The target is large ribosomal subunit protein bL17.

Target sequence: MRHRKSGRQLNRNSSHRQAMFRNMAGSLVRHEIIKTTLPKAKELRRVVEPLITLAKTDSVANRRLAFARTRDNEIVAKLFNELGPRFASRAGGYTRILKCGFRAGDNAPMAYIELVDRSEKAEAAAE

Starting binder sequence: DEKTVTMSKDISLALAYDADDEPRFVVFHKGVHRLGFNFKELQEVFGLTEEEAMGILEYLRNQ

All structures and outcomes here are computed predictions, untested by experiment.

Changing the binder's glutamate 2 to tyrosine, aspartate 18 to glutamate and leucine 35 to glutamate gives weaker computed binding. In the starting design, our baseline, Glu2 forms a salt bridge with target Lys35 and a hydrogen bond to target Tyr112, while Leu35 rests against target Arg118, Glu120 and Ala124. The variant has no reliable pose. Losing the salt bridge or placing an acid near Glu120 could each contribute.

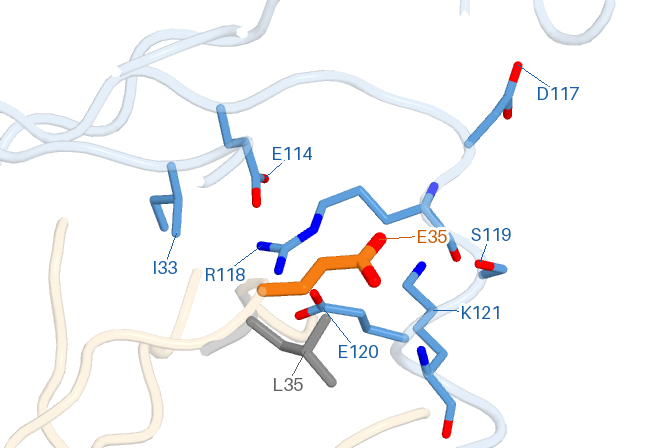
Leucine 35 to glutamate, overlaid on the baseline pose near target Arg118, Glu120 and Lys121, with the old side chain gray, the new one orange and target residues blue. Throughout, dashed lines are the polar contacts of just the one model drawn; the description keeps to bonds found in a majority of the models.

Changing tyrosine 17 to tryptophan, aspartate 18 to leucine and arginine 34 to histidine makes predicted binding weaker. In the baseline, Tyr17 and Arg34 make backbone hydrogen bonds with target Lys99 and Arg118, respectively, while Asp18 only grazes the target. The variant cannot be placed with confidence, and no single change can be blamed.

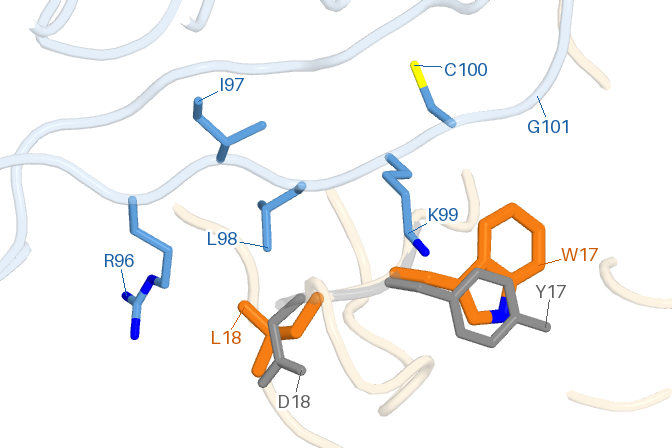
Tyrosine 17 to tryptophan and aspartate 18 to leucine, beside target Arg96 through Gly101.

Next we evaluate alanine 16 to serine. This binder is predicted to bind more weakly than the baseline. The Ala16 methyl group sits against target Leu98, Cys100 and Tyr112. Serine's placement is uncertain, but its hydroxyl probably pays a cost for leaving water to enter this largely nonpolar patch.

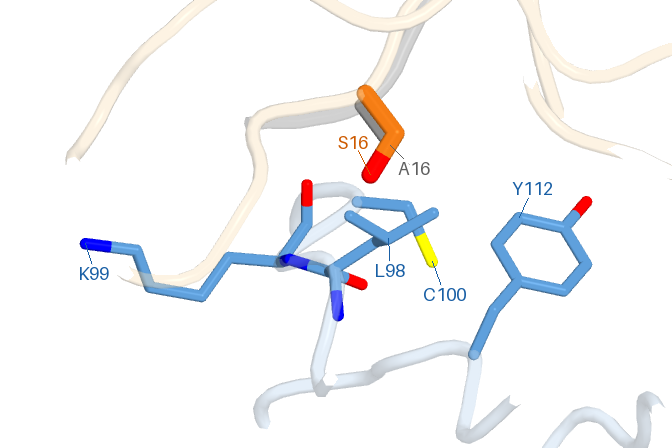
Alanine 16 to serine, overlaid on the baseline pose near target Leu98, Cys100 and Tyr112.

For histidine 33 to proline, computed binding is much tighter. His33, in the binder's fourth strand, touches target Tyr112; proline keeps that contact and adds target Ile33. Its compact nonpolar ring plausibly fits these side chains better than polar histidine does, and may also steady the backbone. This variant becomes the baseline.

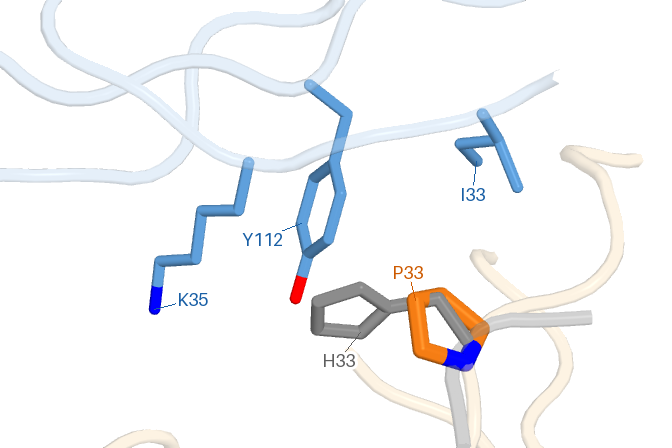
Histidine 33 to proline, with target Ile33, Lys35 and Tyr112.

Changing arginine 34 to glutamate and phenylalanine 37 to leucine leaves predicted binding about the same. Position 34 loses its backbone hydrogen bond to target Arg118 and its salt bridge with target Glu120, but also escapes repulsion from Arg118. The binder shifts: target Lys121 loses its contact with position 37 and its salt bridge with binder Glu41, while binder Leu35 and Val45 meet target Ala122 and Ala126. Gains and losses may cancel, and the baseline stays.

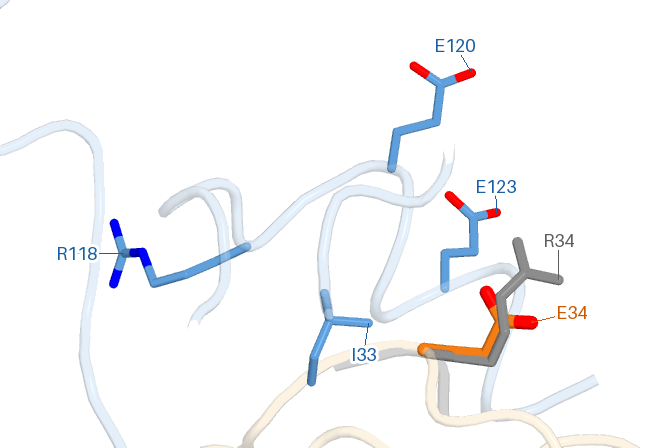
Arginine 34 to glutamate, with target Ile33, Arg118 and Glu120.

Consider isoleucine 11 to lysine with proline 33 to phenylalanine. This binder is expected to bind far more weakly than the baseline. Ile11 lies against target Glu127, and Pro33 against target Ile33 and Tyr112. No dependable pose emerges for the variant. Phenylalanine may be too bulky for the proline's site, though the lysine could also matter.

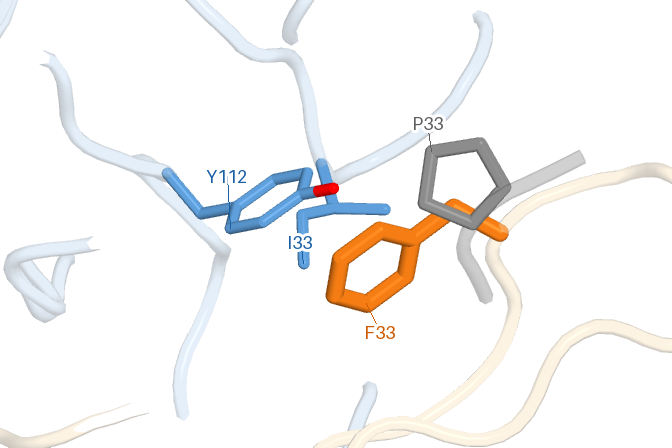
Proline 33 to phenylalanine, with target Ile33 and Tyr112.

Computed binding for leucine 35 to phenylalanine is essentially unaltered. The larger ring keeps leucine's contacts with target Arg118 and Lys121 and also reaches Glu120 and Ala124. Meanwhile, binder Arg24 comes near the like charge of target Lys121, which may offset the extra packing. The baseline keeps leucine.

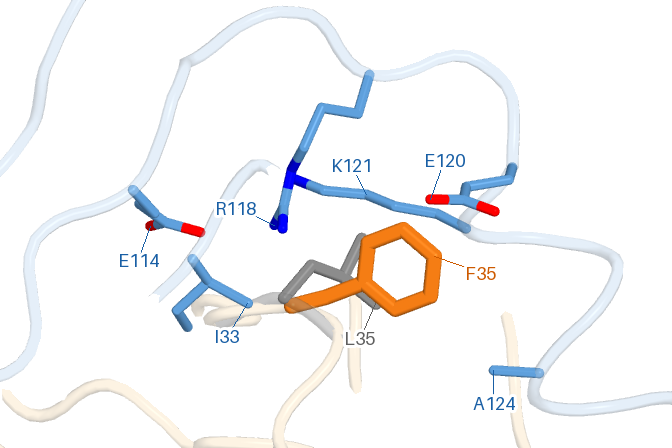
Leucine 35 to phenylalanine, with target Arg118, Glu120, Lys121 and Ala124.

Changing arginine 24 to glutamate and phenylalanine 37 to methionine makes predicted binding stronger. Arg24 puts a positive charge beside target Arg96; glutamate forms a salt bridge there instead and still touches target Leu98. Met37 only brushes target Lys121, where phenylalanine was seated, and binder Gly36 gains a backbone hydrogen bond to Arg96. Charge reversal is an appealing explanation, but it is not tested alone. Both changes enter the baseline.

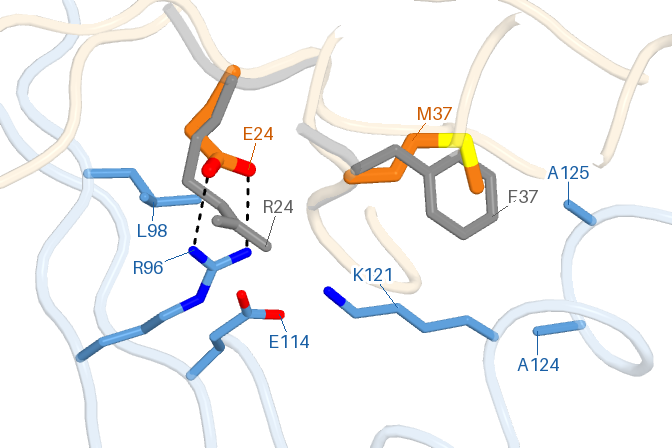
Arginine 24 to glutamate and phenylalanine 37 to methionine, with target Arg96, Leu98 and Lys121.

Now take tyrosine 17 to methionine. This binder is predicted to bind far more weakly than the baseline. Tyr17 pairs backbone to backbone with target Lys99, a bond methionine could also make, yet the variant finds no convincing pose. That contact does not explain the loss; perhaps the tyrosine side chain supports the binder's second strand.

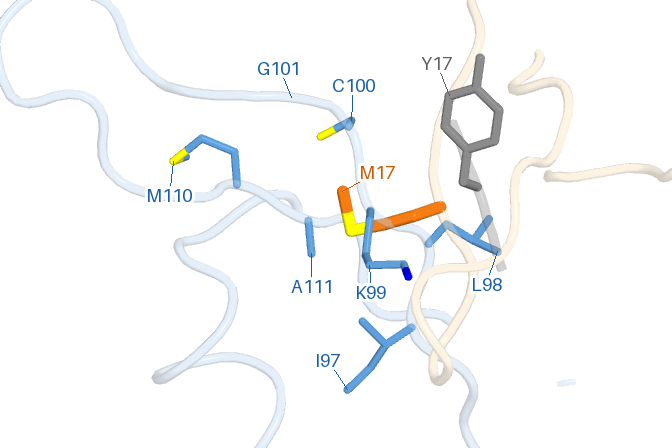
Tyrosine 17 to methionine, overlaid on the baseline pose near target Leu98, Lys99 and Cys100.

Proline 33 to tryptophan gives much weaker computed binding. Proline nestles against target Ile33 and Tyr112, whereas the tryptophan variant has no well-defined position on the target. Since this change comes alone, it suggests that the site needs proline's size or shape, beyond simple hydrophobicity.

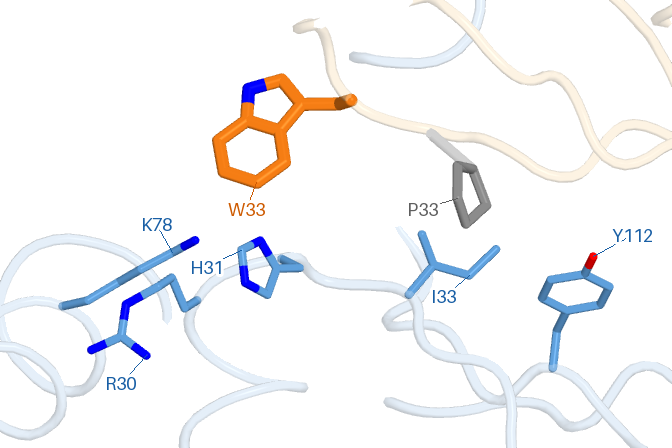
Proline 33 to tryptophan, overlaid on the baseline pose near target His31, Ile33 and Tyr112.

Changing serine 8 to valine makes predicted binding far weaker. Ser8, in the first strand, only skims target Glu127. Valine holds no lasting target contact, and the binder moves. So slight a contact does not account for so large an effect.

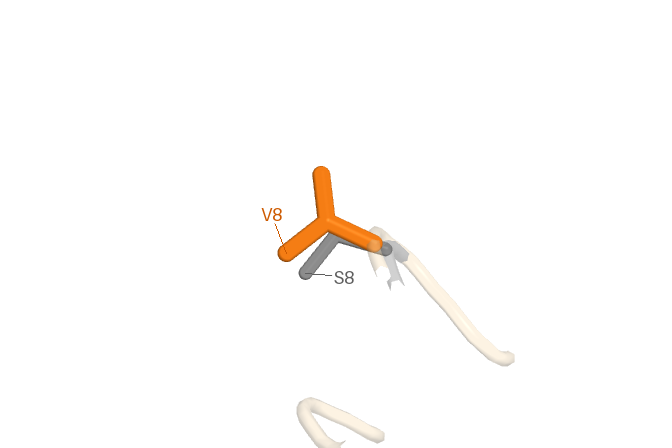
Serine 8 to valine, with the old binder overlaid on the new pose and no target residue near enough to draw.

We next evaluate glutamate 24 to isoleucine, proline 33 to methionine and phenylalanine 46 to serine. Modelled binding is far weaker than the baseline's. Ile24 touches target Arg96 and Leu98 but cannot form the salt bridge, and Ser46 gives up phenylalanine's contact with target Ala125. Met33 keeps proline's partners and adds target Ile34, while binder Ala16 gains target Tyr112. The added contacts evidently do not compensate, and any of the three changes could be responsible.

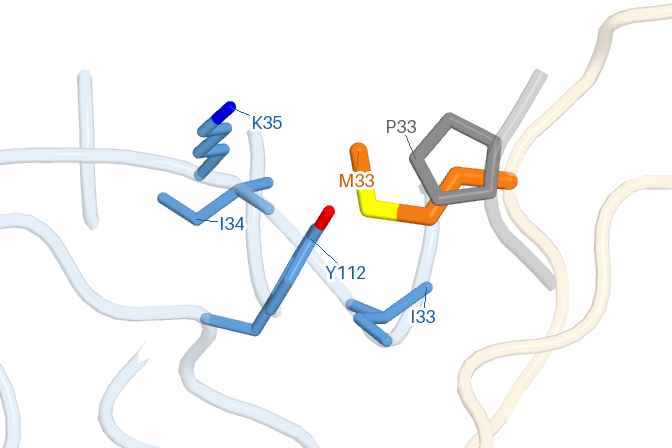
Proline 33 to methionine, with target Ile33, Ile34 and Tyr112.

For alanine 19 to glutamate, glutamate 24 to arginine and glycine 36 to serine, computed binding is tighter. Ala19, in a loop, hardly reaches the target; Glu19 forms a salt bridge with target Arg45 and lies against Ile97. Ser36 keeps glycine's backbone hydrogen bond to target Glu114 and adds another to that residue, though the bond to target Arg96 goes. Together these gains seem to outweigh restoring a positive charge beside Arg96. All three changes carry into the baseline.

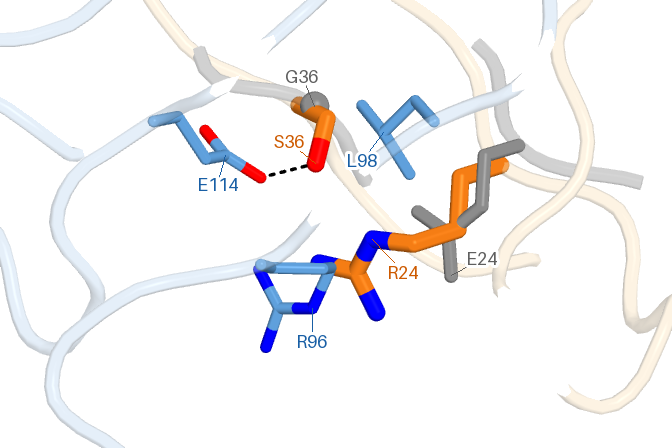
Glycine 36 to serine and glutamate 24 to arginine, with target Arg96, Leu98 and Glu114.

Changing valine 26 to methionine and phenylalanine 46 to leucine makes predicted binding weaker. Met26 retains valine's contact with target Tyr112 and adds Leu98, while Leu46, in the helix, loses only a faint touch on target Ala124. These contacts leave the result unexplained, although packing within the binder might suffer.

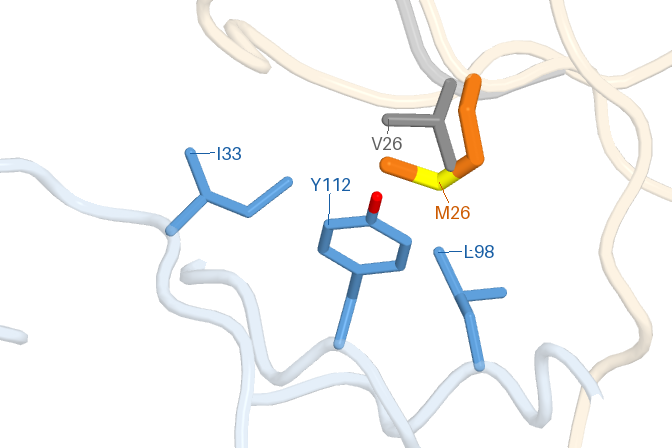
Valine 26 to methionine, with target Ile33, Leu98 and Tyr112.

Consider aspartate 18 to tyrosine, arginine 24 to glutamate and arginine 34 to glutamate. This binder is expected to bind far more weakly than the baseline. The two acids should relieve repulsion from target Arg96 and Arg118, and each appears in an earlier variant that holds level or improves. Suspicion therefore falls on replacing Asp18, which lightly touches target Ile97, Leu98 and Lys99. Without a trustworthy pose or an isolated change, this remains an inference.

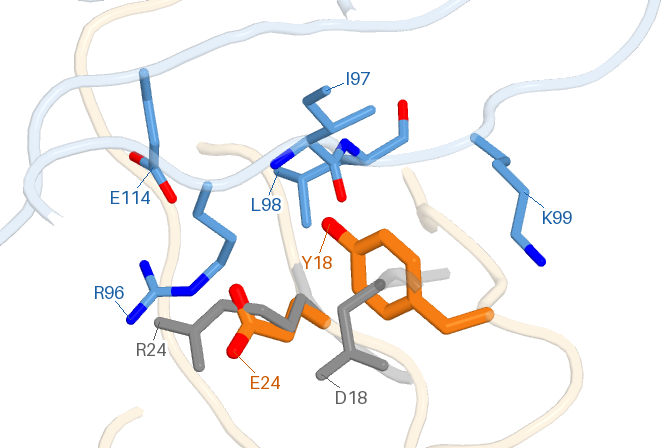
Arginine 24 to glutamate and aspartate 18 to tyrosine, overlaid on the baseline pose near target Arg96 through Lys99.

Tyrosine 17 to proline gives much weaker computed binding. Proline lacks a backbone amide hydrogen and restricts strand geometry, so it probably disrupts the pairing with target Lys99, although the variant's pose is unresolved. Methionine also fares badly here, so losing the tyrosine side chain may be enough.

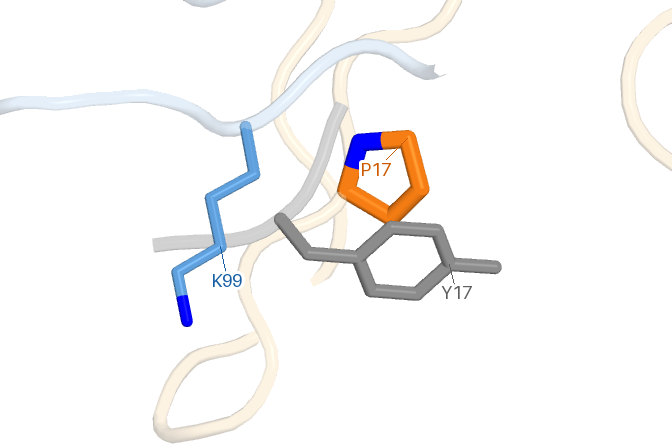
Tyrosine 17 to proline, with target Lys99.

The best design overall carries alanine 19 to glutamate, histidine 33 to proline, glycine 36 to serine and phenylalanine 37 to methionine. It is predicted to bind far more strongly than the start, with a confidently modelled interface.

Final binder sequence: DEKTVTMSKDISLALAYDEDDEPRFVVFHKGVPRLSMNFKELQEVFGLTEEEAMGILEYLRNQ

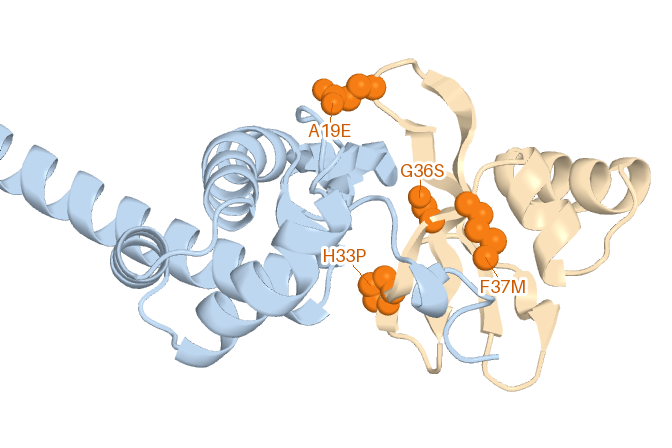
The whole final complex, with the target pale blue, the binder pale orange and side chains that differ from the start as orange spheres.

The predictions favor compact nonpolar side chains against target Ile33, Leu98 and Tyr112. Binder Pro33 has the clearest support, followed by Ala16 and, less directly, Val26. They also favor keeping Tyr17, whose backbone pairs with target Lys99, and a hydrophobic residue at binder position 35, where leucine and phenylalanine do about equally well.

Around this center, the favored design pairs acids with the target's bases: binder Glu2 with Lys35, Glu19 with Arg45 and Asp21 with Lys99. Binder Ser36 offers a small hydrogen bond donor to target Glu114, and Arg34 makes a backbone bond with target Arg118. None of these is tested alone, and binder position 24 appears in improved variants as both glutamate and arginine.

The predictions argue against bulky residues at binder position 33, a polar residue at 16, and valine at 8. Replacing Asp18 or Phe46 also deserves caution: every variant that does so has weaker predicted binding, although each carries other changes too.